Engineer: The target is Transcription regulator PadR N-terminal domain-containing protein: MCYRKNSYQGCYPGRAFIETLILWIIHKRPLHGYEIRKNIEHALKGNYVPKPGAVYTILRRMEQKGLLISEWKKEKMGKKDRRVYNITEKGRSLLKVRLKIMKERMELLEQMVSYYDSTLKGSS

The starting nanobody, numbered sequentially along its chain, is: QLQLVESGGGLVQAGGSMRLSCAASGSVAGKYYGWHRQAPGKQRELVAAILPSGTVYDDSVKGRFTISRDNTKNTVYLQMNSLKVEDTAVYYCARLDDWILDWDYWGQGTQVTVSS

In silico complex, binder last:
Amino acid sequence: MCYRKNSYQGCYPGRAFIETLILWIIHKRPLHGYEIRKNIEHALKGNYVPKPGAVYTILRRMEQKGLLISEWKKEKMGKKDRRVYNITEKGRSLLKVRLKIMKERMELLEQMVSYYDSTLKGSS
Amino acid sequence: QLQLVESGGGLVQAGGSMRLSCAASGSVAGKYYGWHRQAPGKQRELVAAILPSGTVYDDSVKGRFTISRDNTKNTVYLQMNSLKVEDTAVYYCARLDDWILDWDYWGQGTQVTVSS
């Protein structure tokens, strides 16, 4: 059951998925906002990519929740200064829990895909 | 409405052991529970979580702390062994909502103080 309370606006599976994807991407290394968007686009193979403004809104909410921290980084000559996002200890712990939950749910998905392969795929 | 009540905290010498209890007003079976802690001047951090599929531990407590549950008593436990001064904190029981995948219910907390 999904609670649609104001304390957690956008109580949709899609938001939790995008947050988890961002944590996973940044866990590998700190990134600028535009790099995070590009990594999301690559991971989803262009199928679903939040608009740039939406990515920024999500990053700010995650920072407000203490999952990320950011700092303004002065770039070298010829590049603009940019905000770099890094995962926090709280963000790392949430990522661990959420990925464990995803692993737990994969068994059901495997059963459903196996049913498609064995029962539905070959039925023309 | 879910209520979570922590107990079992107190003063303990370094190297000692302590067990925290979290009494839930509803079922703990098949649910996602966790113990968090907040040391003075620090942010609240996850210590351990228990899921239907198993457990997750923060690296700083792995091998020393064990989370478990008793489904007949609707209680979640945190067994803390080999306690260190750095484990001094207020410990909170929490439930993770399995739809929003975030911690949405919290107990009041119980103080654990580890003296050298």
């Amino acid at each position: 059951m999904c609670y649609r309370k104001n304390s957690y606006q956008g109580c949709y599976p899609g938001r939790a998925f995008i947050e988890t994807l961002i944590l996973w991407i940044i866990h590998k290394r700190p990134l600028h906002g535009y790099e995070i968007r590009k990594n999301i686009e690559h991971a989803l193979k262009g199928n679903y990519v939040p608009k740039p403004g939406a990515v920024y809104t999500i990053l700010r909410r995650m920072e407000q929740k203490g999952l990320l921290i950011s700092e303004w980084k002065k770039e070298k000559m010829g590049k603009k200064d940019r905000r770099v996002y890094n995962i926090t200890e709280k963000g790392r712990s949430l990522l661990k829990v959420r990925l464990k939950i995803m692993k737990e749910r994969m068994e059901l998905l495997e059963q459903m895909v196996s049913y498609y392969d064995s029962t539905l795929k070959g039925s023309s | 409405q879910l209520q979570l009540v922590e107990s079992g905290g107190g003063l303990v010498q370094a190297g000692g052991s302590m067990r925290l209890s979290c009494a839930a007003s509803g079922s703990v079976a098949g649910k996602y529970y966790g113990w968090h802690r907040q040391a003075p001047g620090k942010q609240r951090e996850l210590v351990a979580a228990i899921l239907p599929s198993g457990t997750v531990y923060d690296d700083s407590v792995k091998g020393r702390f064990t989370i478990s549950r008793d489904n007949t008593k609707n209680t979640v436990y945190l067994q803390m062994n080999s306690l260190k001064v750095e484990d001094t904190a207020v410990y909170y029981c929490a439930r993770l909502d399995d739809w929003i995948l975030d911690w949405d219910y919290w107990g009041q907390g119980t103080q654990v103080t580890v003296s050298s």

Analyst: All structures and binding outcomes here are predictions from modeled complexes, not measurements.

Engineer: Does the binder substitution Asp102→Ile strengthen or weaken the complex?

Analyst: It is predicted to weaken it greatly. Asp102 in CDR3 forms a salt bridge with target Lys65, which isoleucine cannot supply. The variant has no reliable pose, so the importance of that charge is an inference.

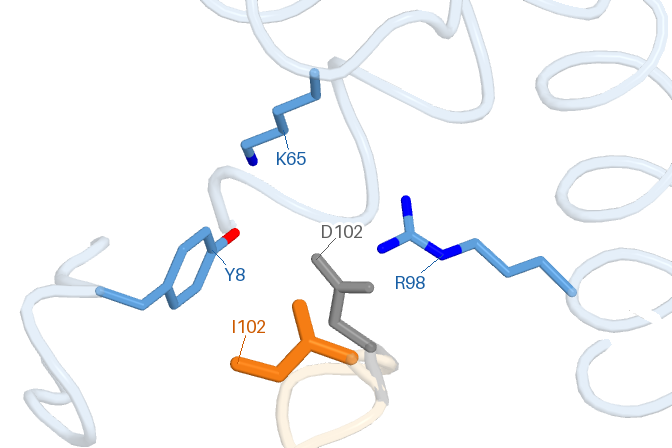
Asp102→Ile, with the old side chain gray, the new one orange, and target Tyr8, Lys65 and Arg98 blue. Here and below, any dashes link polar atoms that lie close in one sampled model; a bond that most other predictions lack is treated as absent in the text.

Engineer: Tell me whether Asp104→Trp affects binding.

Analyst: It doesn't appear to in the predictions. Neither side chain at this CDR3 position keeps a lasting contact with the target.

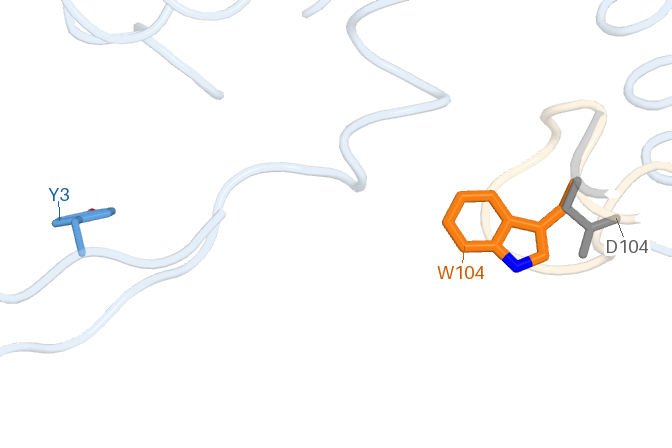
Asp104→Trp with target Tyr3.

Engineer: What does Asp58→Trp do to affinity?

Analyst: Predicted affinity holds steady. In CDR2, tryptophan removes a negative charge near target Glu89 and rests against target Glu89, Arg92 and Ser93, but these contacts bring no evident benefit.

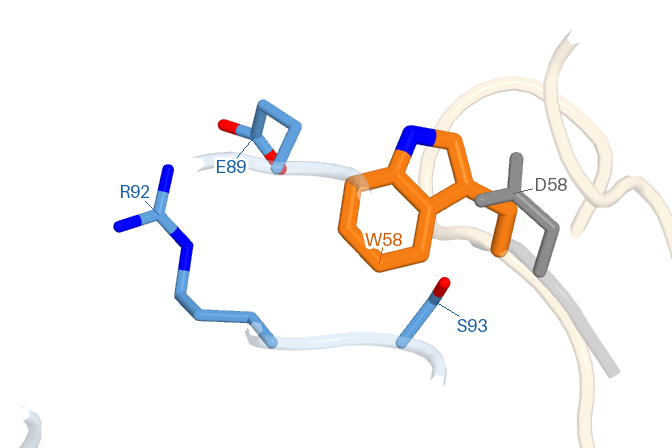
Asp58→Trp with target Glu89, Arg92 and Ser93.

Engineer: Does Ser53→Arg strengthen or weaken the complex?

Analyst: It strengthens the modeled complex, making this design the running best. Ser53 in CDR2 hydrogen-bonds to target Glu104. Arginine keeps the bond from its own backbone, bonds to that glutamate's backbone and forms a salt bridge with target Glu107, so a long, positive side chain seems to suit this acidic patch. Binder Tyr32 and Gly54 also gain hydrogen bonds, to target Arg105 and Glu104 respectively.

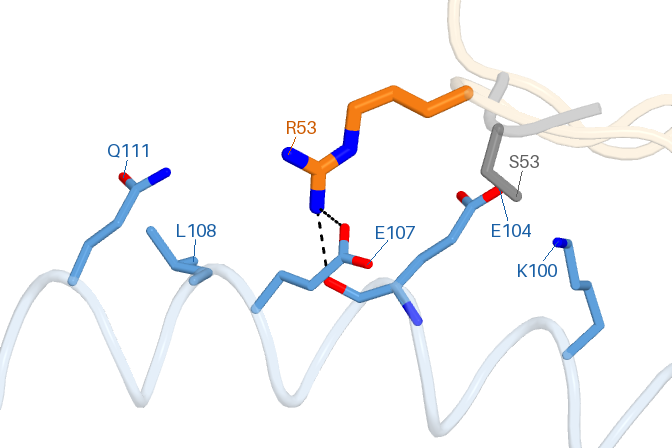
Ser53→Arg with target Glu104, Glu107 and their neighbors.

Engineer: Tell me whether Pro52→Arg/Trp99→Asp affects binding.

Analyst: It seems to: predicted binding improves, and both substitutions join the running best. Position 52 only grazes target Glu104 before and after, while position 99 in CDR3 trades target Pro13 for Lys5, whose charge may suit aspartate. Binder Arg53 loses its bond to the target backbone. Neither substitution can be credited alone.

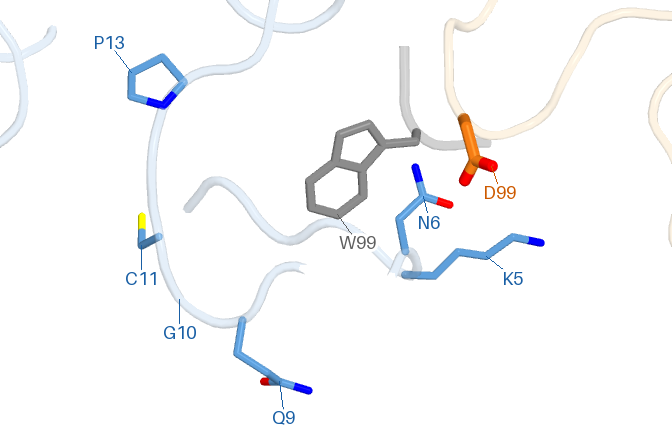
Trp99→Asp with target Lys5, Pro13 and nearby residues.

Engineer: What does Gly54→Ser do to affinity?

Analyst: It raises predicted affinity and is carried into the running best. Glycine offers only a backbone hydrogen bond to target Glu104. Serine keeps it, adds one from its hydroxyl and sits against target Lys100, while binder Arg53 regains its lost bond. This fuller CDR2 network probably explains the gain.

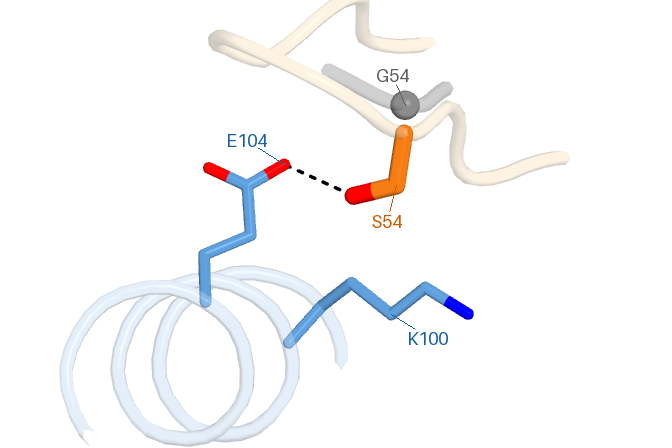
Gly54→Ser with target Lys100 and Glu104.

Engineer: Does Tyr57→Val strengthen or weaken the complex?

Analyst: Neither, by prediction. Target Lys96 loses its hydrogen bond to the Tyr57 backbone and its salt bridge with binder Asp59, and binder Ser54 leaves target Lys100. Those contacts appear dispensable here.

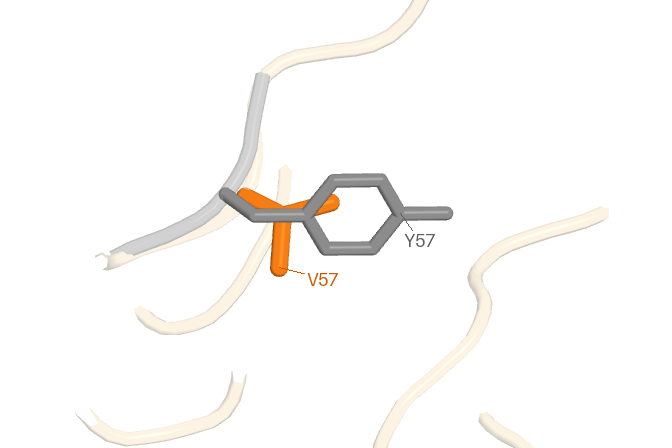
Tyr57→Val, with no target residue near enough to draw.

Engineer: Tell me whether Arg53→Leu/Leu101→Asp affects binding.

Analyst: It seems to: computed binding weakens sharply. Leucine at 53 gives up the salt bridge with target Glu107. Aspartate at 101 in CDR3 still meets target Arg98 but loses target Ala16, and other contacts fall away too. Removing a charge pair and placing a charge in a nonpolar contact could both contribute.

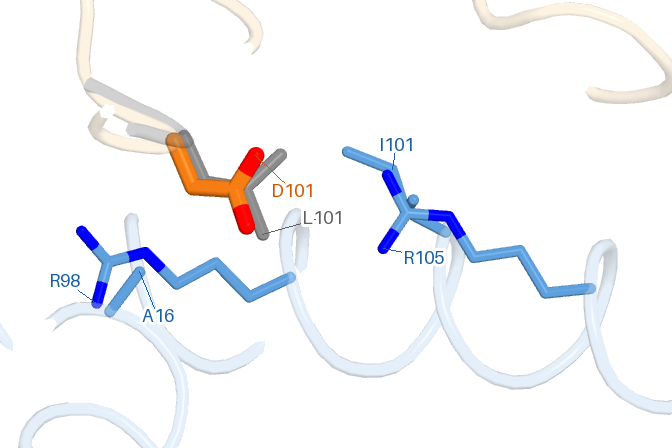
Leu101→Asp with target Ala16, Arg98, Ile101 and Arg105.

Engineer: What does Leu51→Glu/Leu101→Tyr do to affinity?

Analyst: It lowers expected affinity greatly. Leu51 in CDR2 lies against target Lys100, Ile101 and Glu104, and binder Leu101 against target Ala16 and Arg98. Charge at 51 or bulk at 101 may spoil the fit, but no dependable pose emerges to show how.

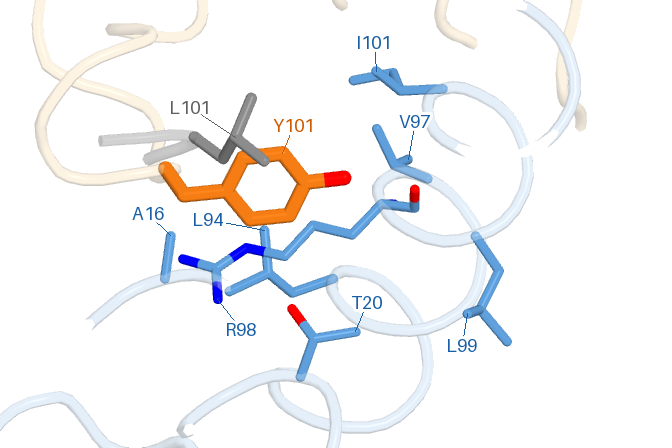
Leu101→Tyr, overlaid on the earlier design's pose, with target Ala16, Arg98 and surrounding residues.

Engineer: Does Arg52→Tyr/Tyr57→Arg strengthen or weaken the complex?

Analyst: It weakens the modeled complex. Both positions keep their backbone hydrogen bonds, to target Glu104 and Lys96 respectively. Elsewhere, binder Ser54 leaves target Lys100, and binder Asp98 loses its bond to target Arg105. These contacts don't clearly explain the decline.

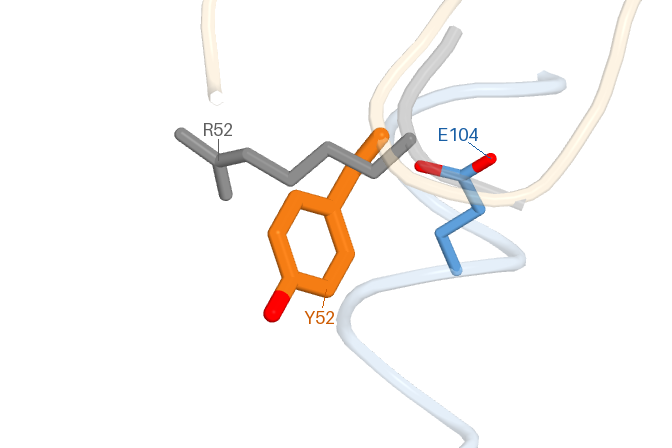
Arg52→Tyr with target Glu104.

Engineer: Tell me whether Val56→Ser/Tyr57→Gln affects binding.

Analyst: It seems to: predicted binding weakens. Val56 nestles against target Lys96, Val97 and Lys100, whereas serine only brushes Lys100. Gln57 loses the backbone bond to target Lys96. Since Tyr57→Val loses that bond harmlessly, reduced nonpolar contact at 56 is a plausible cause, though it isn't isolated.

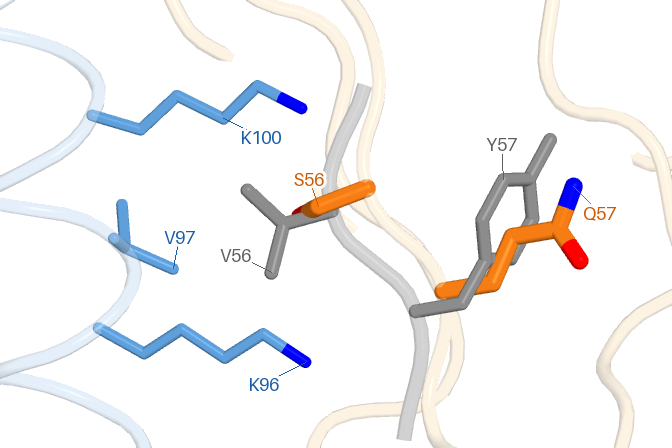
Val56→Ser/Tyr57→Gln with target Lys96, Val97 and Lys100.

Engineer: What does Leu51→Lys/Val56→Trp do to affinity?

Analyst: It lowers computed affinity steeply. The original side chains cover target Val97, Ile101 and the neighboring lysines. Lysine at 51 could be repelled by target Lys100, and tryptophan may be too large, but the variant cannot be placed with confidence.

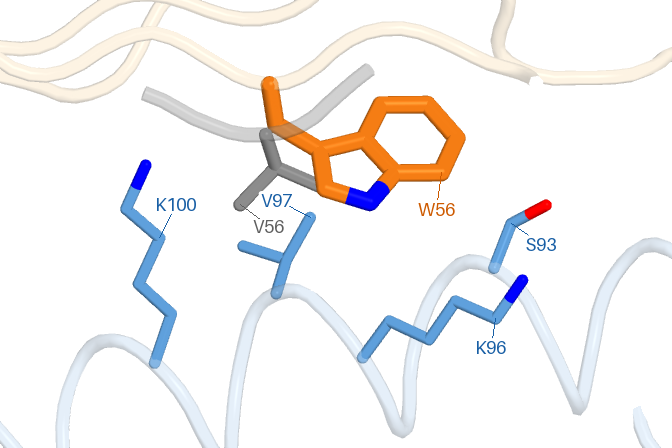
Val56→Trp with target Ser93, Lys96, Val97 and Lys100.

Engineer: Does Val56→Ile strengthen or weaken the complex?

Analyst: It is predicted to do neither. Isoleucine covers target Lys96, Val97 and Lys100 as valine does, although some contacts elsewhere lapse, including that of framework Leu46 with target Ser93. A branched, nonpolar side chain seems sufficient.

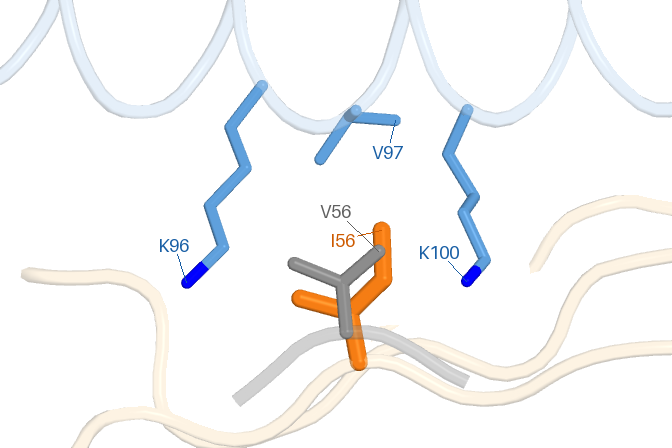
Val56→Ile with target Lys96, Val97 and Lys100.

Engineer: Tell me whether Asp99→Gln affects binding.

Analyst: It doesn't appear to in the model. In the running best, Asp99 only skims target Tyr8 and Ala16, and glutamine skims just Ala16. Negative charge therefore seems unnecessary here.

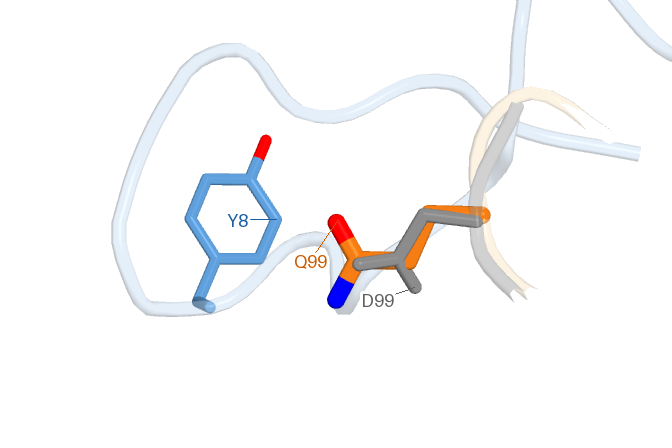
Asp99→Gln with target Tyr8.

Engineer: What does Arg53→Lys do to affinity?

Analyst: Nothing meaningful is predicted. Lysine loses the bond to the backbone of target Glu104 but otherwise stays engaged with it and keeps the salt bridge to target Glu107. That suggests reach and positive charge matter most.

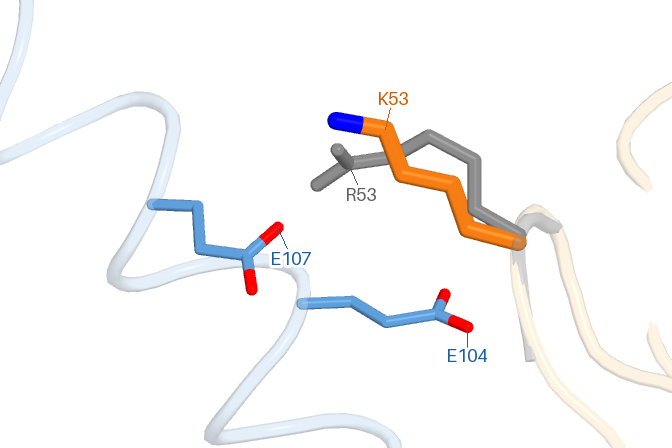
Arg53→Lys with target Glu104 and Glu107.

Engineer: Does Asp99→Gln/Ile100→Thr strengthen or weaken the complex?

Analyst: Neither, as modeled. Position 99 stays marginal. Threonine loses isoleucine's contact with target Tyr8 but keeps the bond to target Arg98, which comes from the binder's backbone. Losses elsewhere, including binder Asp98's bond to target Arg105, appear tolerated.

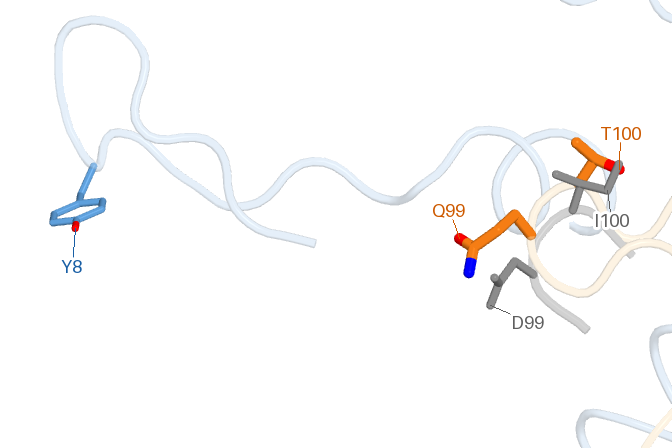
Asp99→Gln/Ile100→Thr with target Tyr8.

Engineer: Tell me whether Tyr32→Asp affects binding.

Analyst: It seems to: expected binding weakens. Tyr32 in CDR1 leans on target Ile101, which the short, charged aspartate scarcely reaches. Binder Leu51, Arg52 and Val56 also lose contacts, so the ring may help seat CDR2.

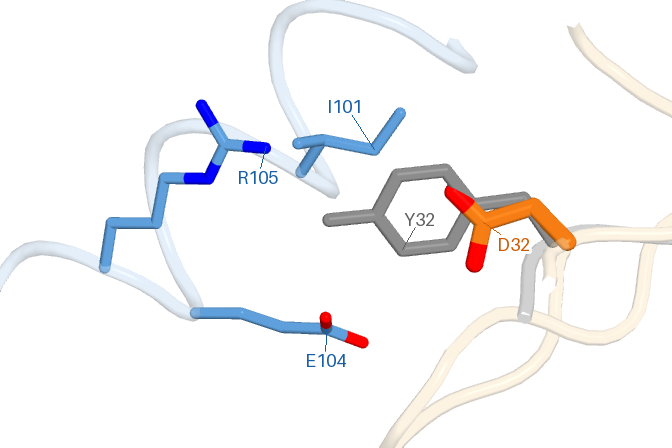
Tyr32→Asp with target Ile101, Glu104 and Arg105.

Engineer: What does Asp102→Glu do to affinity?

Analyst: Predicted affinity stays about the same. Glutamate keeps the salt bridge with target Lys65, pairs with target Arg15 instead of Arg98, and remains near the like-charged target Glu19. Given the isoleucine result, negative charge appears more important than exact length.

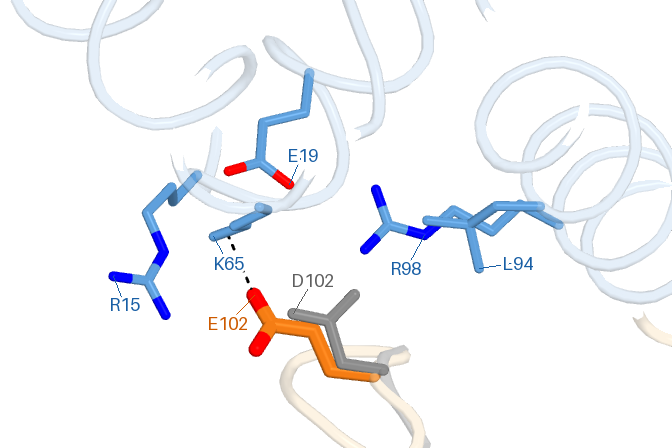
Asp102→Glu with target Arg15, Glu19, Lys65 and Arg98.

Engineer: Which design ranks best overall?

Analyst: The one carrying Pro52→Arg/Ser53→Arg/Gly54→Ser/Trp99→Asp. It is predicted to bind far better than the start, with moderate confidence in its interface: QLQLVESGGGLVQAGGSMRLSCAASGSVAGKYYGWHRQAPGKQRELVAAILRRSTVYDDSVKGRFTISRDNTKNTVYLQMNSLKVEDTAVYYCARLDDDILDWDYWGQGTQVTVSS

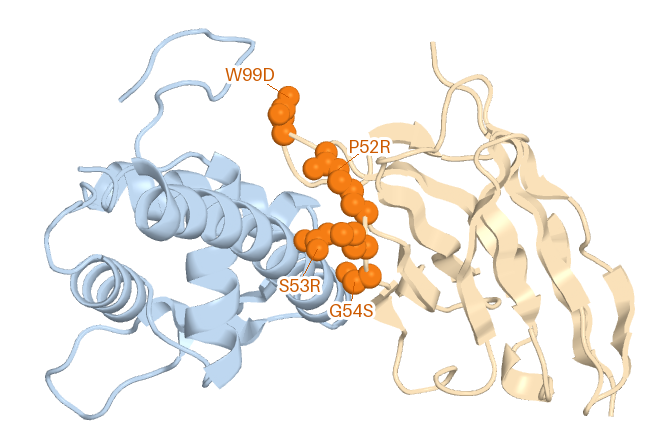
The final complex, with the target pale blue, the binder pale orange and side chains differing from the start as orange spheres.

Engineer: What does this target want from a binder?

Analyst: The predictions favor nonpolar cover on the target's helical surface: an aromatic ring at binder position 32, leucine at 51 and valine or isoleucine at 56 over target Val97 and Ile101, plus leucine at 101 against target Ala16 and Arg98. They also favor arginine or lysine at 53 for target Glu107, serine at 54 for target Glu104, and an acid at 102 for target Lys65. Binder positions 58, 99, 100 and 104 tolerate some change.

They disfavor isoleucine at 102 and aspartate at 32. Charges at 51, charge or bulk at 101, leucine at 53, polar or bulky side chains at 56, and tyrosine at 52 with arginine at 57 also look risky, though that evidence comes only from paired substitutions.